The target was the Tetracyclin repressor-like C-terminal domain-containing protein from Eubacteriales.

Target sequence: MSSFEQAPGKEQGARLLELLLQSLEQWQKVSSRPDAVACAAFLHGQIYGLATALRLFFPGPGNLGEQAALALRPLLTQHHCDCAPANKKGDL

Starting minibinder: MEERIIIVFYFFGFAITVLVALINLLSGKSIKKLKEKLEALRSEEGKERIRKIAKKNGEAEEVIDIILKLNDKTAKVAFEILEKAEKEEQ

Co-folded model of the target and the binder:
């Protein structure tokens, strides 16, 4: 019984990527606001969750998972331009 | 106190998308249960509960609207993915 993986299709994957990009855009707008702490946390979690799903369903170069990983770079860089993340520093 | 809210909202944003990512590990019973939870989150009662928690934390109204809008969109796509998987199992 191996028709196809129970996985989102390419169009559903594109919708997930669009949501990731929208979440990133909003995160960039609100991440420094003192009245948006819960929203920033929500967006952060959603961005990582969407990226995780996209990397699992669409692995490999030139696919949606790679696009998601590249989109995350501004989150890592912007979030840590002023104070680098412990994980980023700890990687080295 | 602030740390609790950060953890709650982080997990809230993370959980829906990760559960969908793990769809290949879900049984049909689990898929049906998750669909019900997503519908509850999208209900007016669910949205009001989210709004109350965020407002009590001092979130601005336009920021709360961002949470509600993006959660609703994400829950809709997640529901559609689960629904497709459920139909293929039948």
């Amino acid at each position: 019984m191996s028709s196809f993986e129970q996985a989102p299709g390419k169009e559903q994957g594109a919708r997930l990527l669009e949501l990731l990009l929208q979440s990133l855009e909003q995160w960039q707008k609100v991440s420094s606001r003192p009245d948006a702490v819960a929203c920033a946390a929500f967006l952060h979690g959603q961005i990582y969750g969407l990226a995780t799903a996209l990397r699992l369903f669409f692995p490999g170069p030139g696919n949606l998972g790679e696009q998601a990983a590249l989109a995350l770079r501004p989150l890592l860089t912007q979030h840590h331009c002023d104070c680098a993340p412990a994980n980023k520093k700890g990687d080295l | 106190m602030e740390e609790r809210i950060i953890i709650v909202f982080y997990f809230f944003g993370f959980a829906i998308t990760v559960l969908v990512a793990l769809i290949n590990l879900l049984s049909g019973k689990s898929i049906k249960k998750l669909k019900e939870k997503l519908e509850a989150l999208r209900s007016e009662e669910g949205k009001e509960r989210i709004r109350k928690i965020a407002k009590k934390n001092g979130e601005a109204e336009e920021v709360i609207d961002i949470i509600l809008k993006l959660n609703d969109k994400t829950a809709k796509v997640a529901f559609e993915i689960l629904e497709k998987a459920e139909k293929e199992e039948q």

All structures and outcomes described here were computed, and none was measured in an experiment.

## Design 1: L70V and E80R

Both mutations lay in the binder's helix 4, where L70 rested against target Q26 and E80 formed a salt bridge with target R15. The design ranked far worse than the start, which remained the running best. No reliable pose emerged. Arginine may have repelled R15, and valine is shorter than leucine and less suited to a helix, but the two effects could not be separated.

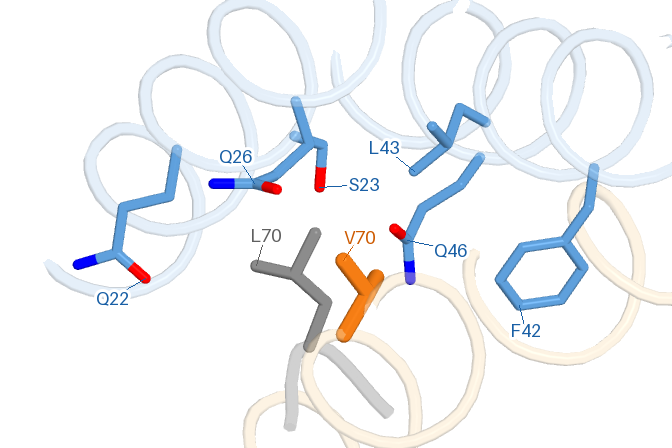
L70V near target Q22, S23 and Q26, with the old side chain gray, the new one orange and target residues blue. Only one of the repeated predictions is pictured each time, with dashes for its possible hydrogen bonds; only those that persist from model to model count as bonds in the text.

## Design 2: G13F and L70T

G13, in the binder's helix 1, only grazed target F42, G45 and Q46, while binder L70 lay against target Q26. Predicted binding was much weaker, and the model could not place the binder with confidence. A phenyl ring may have crowded the space that glycine left open, and threonine gave up leucine's reach and some of its hydrophobic surface.

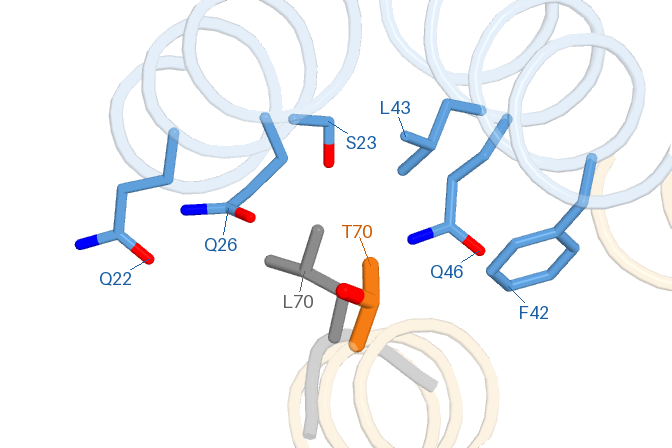
L70T beside target Q22, S23, Q26 and L43.

## Design 3: I5E and G13N

Binder I5, in helix 1, had no consistent target contact, and G13 skimmed target F42, G45 and Q46. This pair was predicted to be deleterious. Binder E5 stayed clear of the target. N13 reached target F42, but the binder's I6, F9 and F12 lost their contacts with target V37, A38 and F42, respectively. Despite gains elsewhere, the added side chain may have propped this part of the helix away.

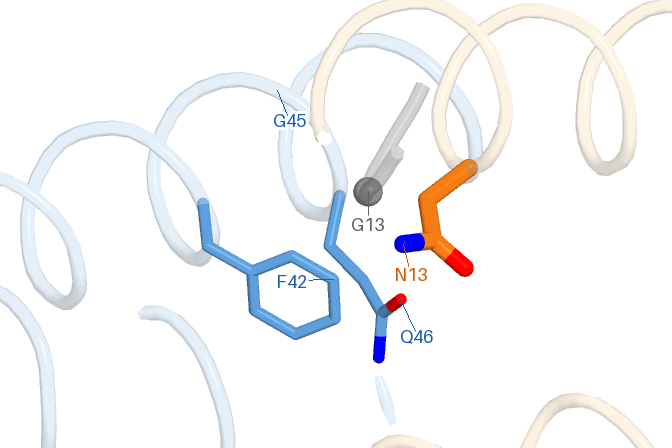
G13N with target F42, G45 and Q46.

## Design 4: N24Y and V77W

Binder N24, in helix 1, hydrogen-bonded to the backbone of target Q6, and V77, in helix 4, nestled against target R15, L16 and L19. Together the mutations were expected to hurt badly. The prediction gave no dependable pose. Tryptophan may have been too bulky for a site that fitted valine, or tyrosine unable to replace the amide's hydrogen bond.

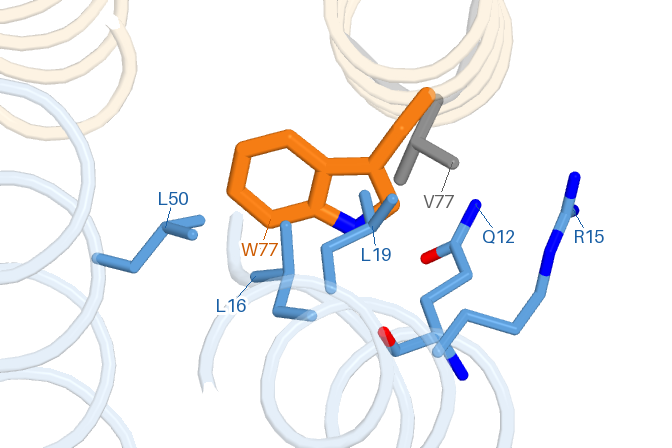
V77W, laid onto the earlier design's pose, with target R15, L16 and L19.

## Design 5: G13T and I81T

Binder G13 brushed target F42, G45 and Q46, and I81, in helix 4, sat against target P8, Q12 and L16. The result ranked far below the running best. In a shifted pose, binder T13 met target F42 and Q46, while T81 kept only a faint contact with target Q12. The smaller, more polar threonine probably covered the proline and leucine poorly, though filling position 13 may also have contributed.

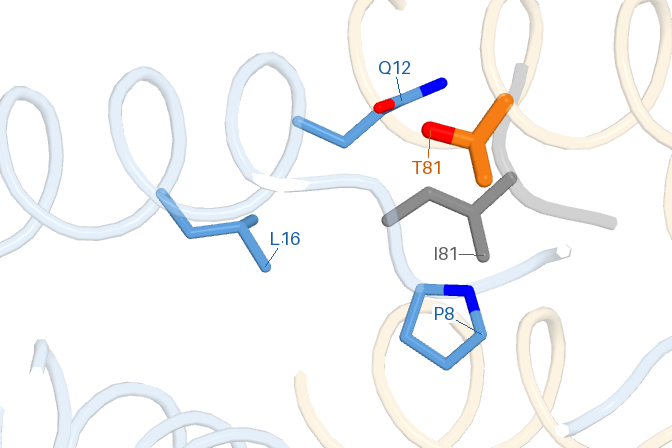
I81T alongside target P8, Q12 and L16.

## Design 6: E59A and N71Q

E59, in a binder loop, lay against target A36 and A38 and hydrogen-bonded to the backbone of V37, A38 and C39. Binder N71, in helix 4, touched target F42. These mutations were predicted to be very harmful, leaving the pose uncertain. A carboxylate is well suited to capping exposed backbone NH groups at the start of a helix, as here in the target, and alanine cannot do so. That was a plausible cause, although the longer glutamine was never tested alone.

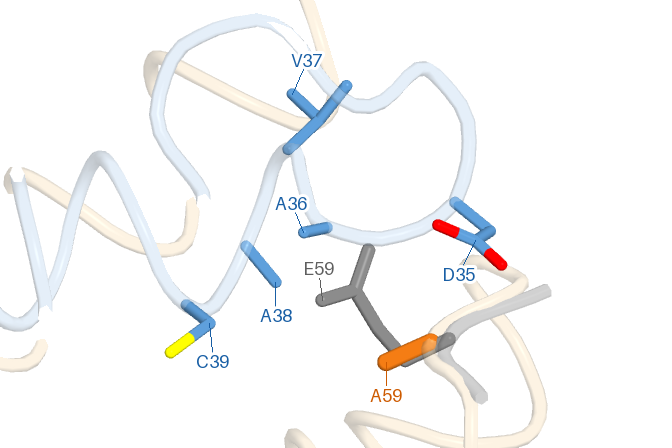
E59A, overlaid on the earlier design's pose, with target D35 through C39.

## Design 7: Y10D and L70M

Binder Y10, in helix 1, covered target A41, H44 and G45, while L70 contacted target Q26. The combination was predicted to be neutral, so the start remained the running best. Binder D10 still touched target A41 and hydrogen-bonded to H44, and M70 settled against target Q22, S23 and L43. The hydrogen bond may have offset the lost ring, and methionine kept a long hydrophobic side chain in place. A gain at one site could also have masked a loss at the other.

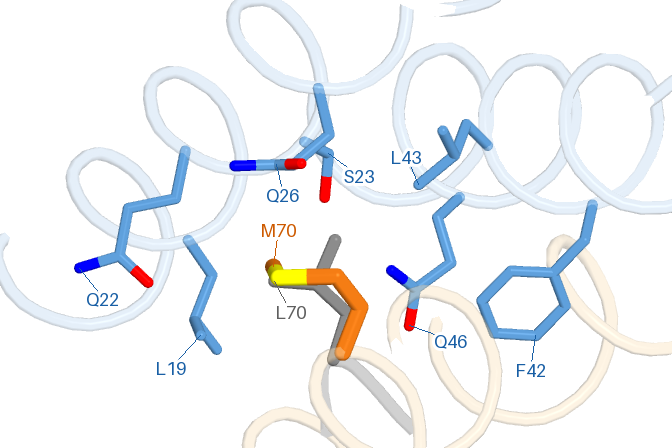
L70M among target Q22, S23, Q26 and L43.

## Design 8: G13Y and I67E

Binder G13 lay just within reach of target F42, G45 and Q46, and I67, in helix 4, pressed against target C39 and F42. Predicted binding became far weaker, with no trustworthy pose. Burying glutamate against these nonpolar residues would probably be costly, since its charge would lose water without gaining a partner. The large tyrosine may have added crowding.

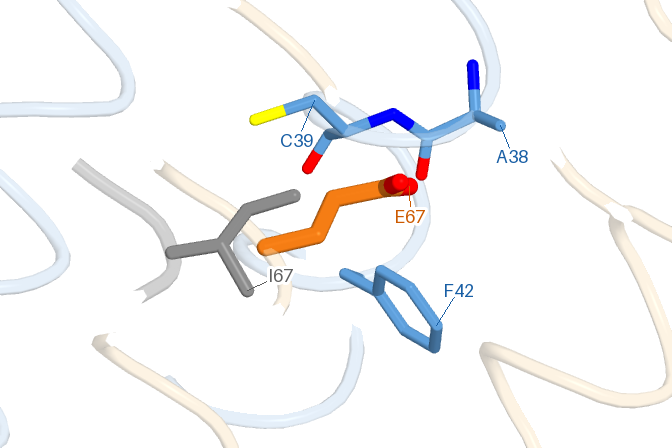
I67E facing target A38, C39 and F42.

## Design 9: G13H and A21V

Both mutations fell in the binder's helix 1, where G13 lightly touched target F42, G45 and Q46 and A21 rested on target A53. The design ranked worse. The pose moved, neither new residue kept a consistent target contact, and binder I6 and F9 lost their hold on target V37, A38 and F42. Enlarging small residues on this face may have stopped the helix from lying close to the target.

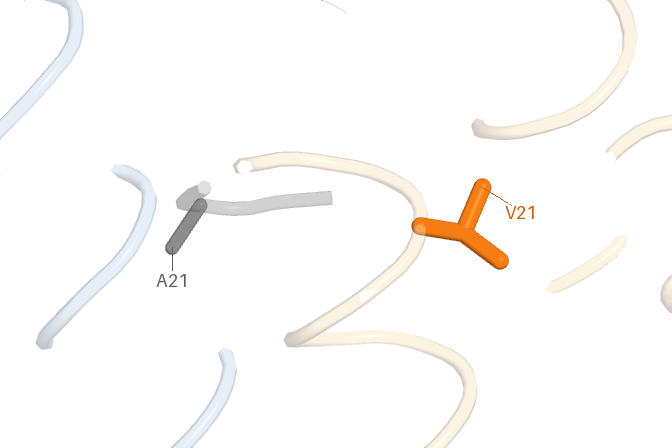
A21V, with the old binder laid onto the new pose and no target residue near enough to draw.

## Design 10: G13Y and I66Y

Binder G13 made glancing contact with target F42, G45 and Q46, and I66, in helix 4, touched target Q26 and C39. The two tyrosines were expected to hurt. Binder Y13 reached target F42, but neighboring F12 lost that contact, and Y66 met only target Q26. The rings seemed to displace existing packing. Because G13Y still allowed a pose here, I67E was the likelier reason that design 8 fared so much worse.

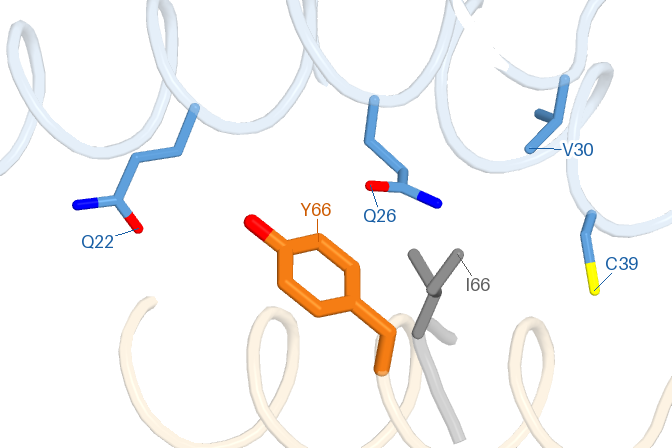
I66Y near target Q26, V30 and C39.

## Design 11: I5V and G13I

Binder I5 had no regular partner on the target, and G13 sat at the edge of contact with target F42, G45 and Q46. Predicted binding was weaker. Binder V5 made no steady contact either. I13 lay against target F42 and Q46, but binder I6 lost target V37 and F14 lost target G45. With so mild a mutation at position 5, the likelier problem was isoleucine acting as a spacer between the helices.

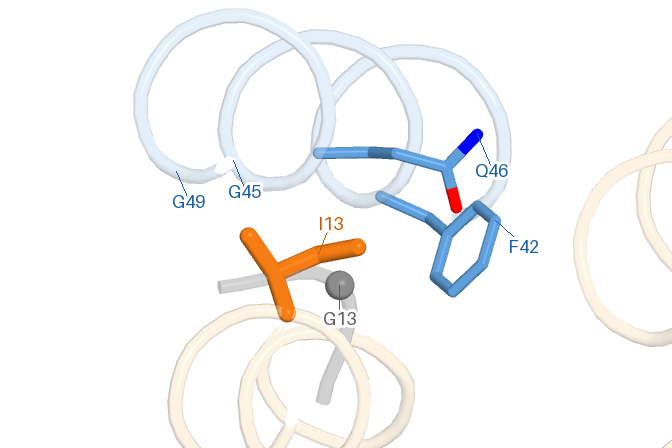
G13I with target F42, G45, Q46 and G49.

## Design 12: F12Y and I67E

Binder F12, in helix 1, leaned on target F42, and I67 contacted target C39 and F42. The pair was predicted to be strongly deleterious, and no convincing pose was found. Tyrosine added only a hydroxyl, whereas glutamate again brought a charge to a nonpolar patch. The resemblance to design 8 pointed toward I67E, though it was never tried alone.

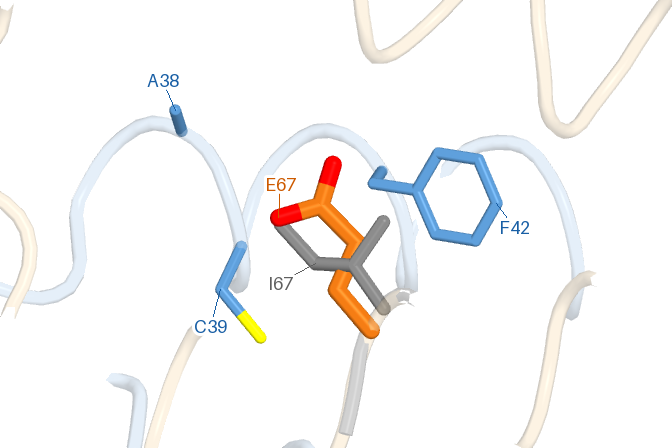
I67E next to target C39 and F42.

## Design 13: A60S and K84Q

A60, in a binder loop, touched target D35 and shared a backbone-to-backbone hydrogen bond with it. Binder K84, in helix 4, grazed target A7, G9 and Q12. This design ranked far worse. Yet binder S60 kept the old contacts and added a hydrogen bond to target D35, while Q84 formed one with target Q12. Binder I66 did lose target C39, but the contacts did not explain so large a drop.

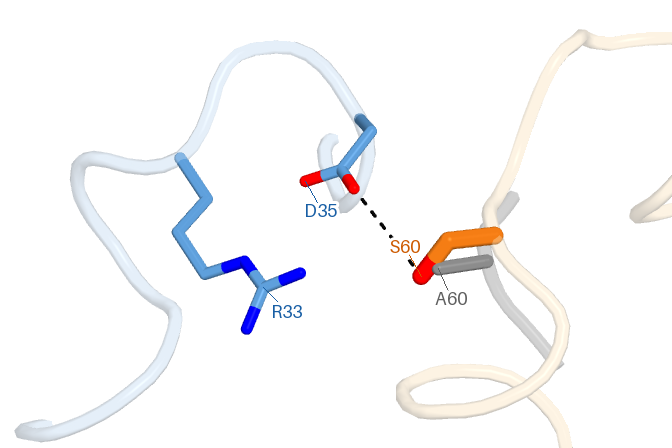
A60S beside target R33 and D35.

## Design 14: L19M and K84T

The binder's L19, in helix 1, had no lasting target contact, and its K84 only skirted target A7, G9 and Q12. Predicted binding was stronger, and this design became the running best, carrying both mutations forward.

Binder M19 remained out of contact, while T84 touched target A7 and hydrogen-bonded to Q12. A compact polar residue may have fitted better than lysine, although Q84 had also bonded to Q12 without a benefit in design 13. Binder V63 gained target V30 and I67 gained target L43, but so had they in some poorer designs. Neither mutation could take sole credit.

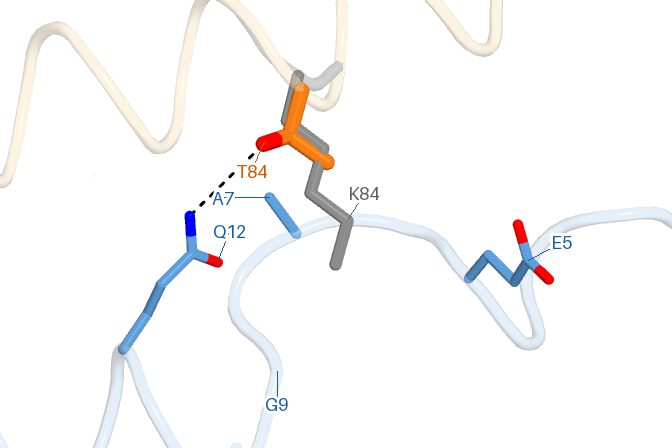
K84T with target A7, G9 and Q12.

## Design 15: N24I and A60H

In the running best, binder N24 hydrogen-bonded to target Q6, and A60 lay against target D35 with a hydrogen bond between their backbones. The mutations were predicted to be harmful and were not kept. Binder I24 met target F57, which binder I23 lost. H60 scarcely reached target D35, and binder E59 let go of target C39. Histidine may have unseated the loop, while isoleucine could not replace asparagine's hydrogen bond.

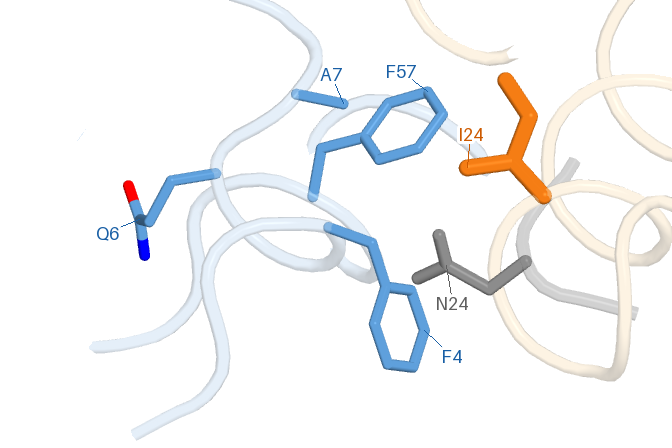
N24I near target Q6 and F57.

## Design 16: F12K and K73E

Binder F12 rested against target F42, and K73, in helix 4, against target L19. The pair was expected to help, and both mutations joined the new running best.

Binder K12 and E73 kept the same partners, probably through the nonpolar stems of their side chains. Binder T17 gained a hydrogen bond to the backbone of target G49 and L70 reached target S23, while T84 lost target A7. Glutamate may have suited the positive charge of nearby target R15, but no new salt bridge appeared and neither mutation was isolated.

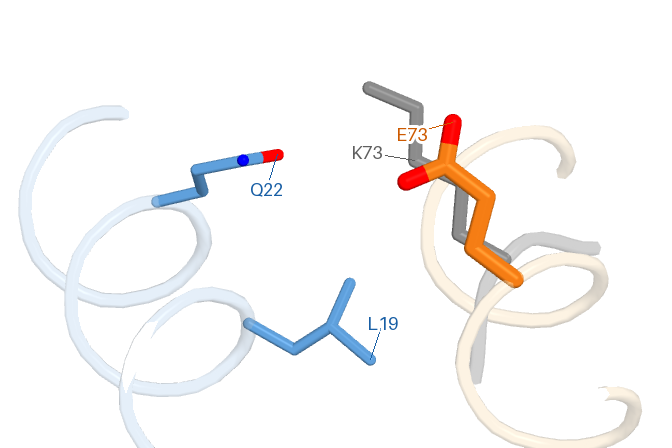
K73E beside target L19 and Q22.

## Design 17: T17L and L70T

Binder T17, in helix 1, lay against target G49 and L50 and hydrogen-bonded to their backbone, while L70 touched target Q22 and S23. The design ranked worse than the running best. Binder L17 contacted target Q46, G49 and L50 without those hydrogen bonds, and T70 met target F42 and Q46 in place of leucine's partners. Losing the hydroxyl at 17 or the reach at 70 could have explained the decline.

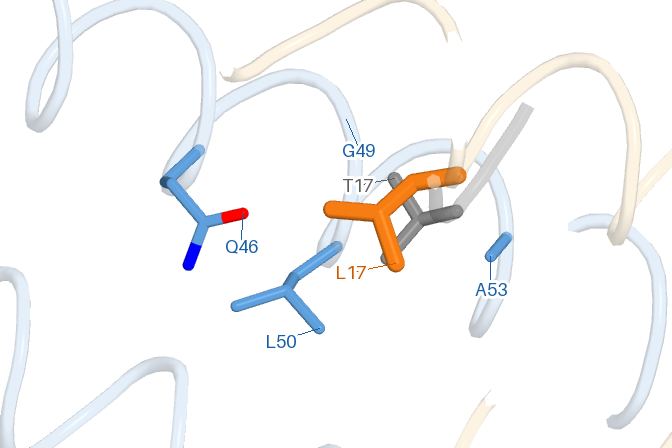
T17L with target Q46, G49, L50 and A53.

## What the predictions favored

The overall best was design 16, which carried F12K, L19M, K73E and K84T. It ranked better than the start and had a confidently predicted interface.

Final sequence: MEERIIIVFYFKGFAITVMVALINLLSGKSIKKLKEKLEALRSEEGKERIRKIAKKNGEAEEVIDIILKLNDETAKVAFEILETAEKEEQ

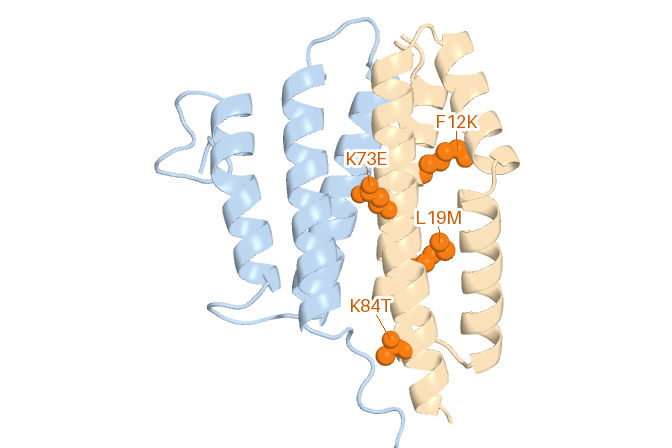
The final complex, with the target pale blue, the binder pale orange and side chains that differ from the start as orange spheres.

The predictions favored a binder whose helix 1 lay close along the target from V37 to F57. Binder I6, F9 and F14 supplied hydrophobic packing, T17 offered a hydroxyl to the backbone of target G49 and L50, and small G13 and A21 appeared to allow the close approach. Every design that replaced G13 ranked worse. Positions 10 and 12 seemed more tolerant, accepting aspartate and lysine, respectively.

In the binder loop, the favored residues were E59, bonding to the backbone of target V37 to C39, and a small alanine at 60 against target D35. Along helix 4, they were hydrophobic V63 and I67 against the target patch of V30, C39, F42 and L43, leucine or methionine at 70, and aliphatic V77 and I81 beside target L16 and P8, respectively. Binder E62 and E80 complemented target R33 and R15.

Since all mutations came in pairs, these preferences remained inferences. The predictions argued against any side chain at binder position 13, a charge at 67, short branched residues at 70, great bulk at 77, a small polar residue at 81, and loss of the carboxylates at 59 and 80.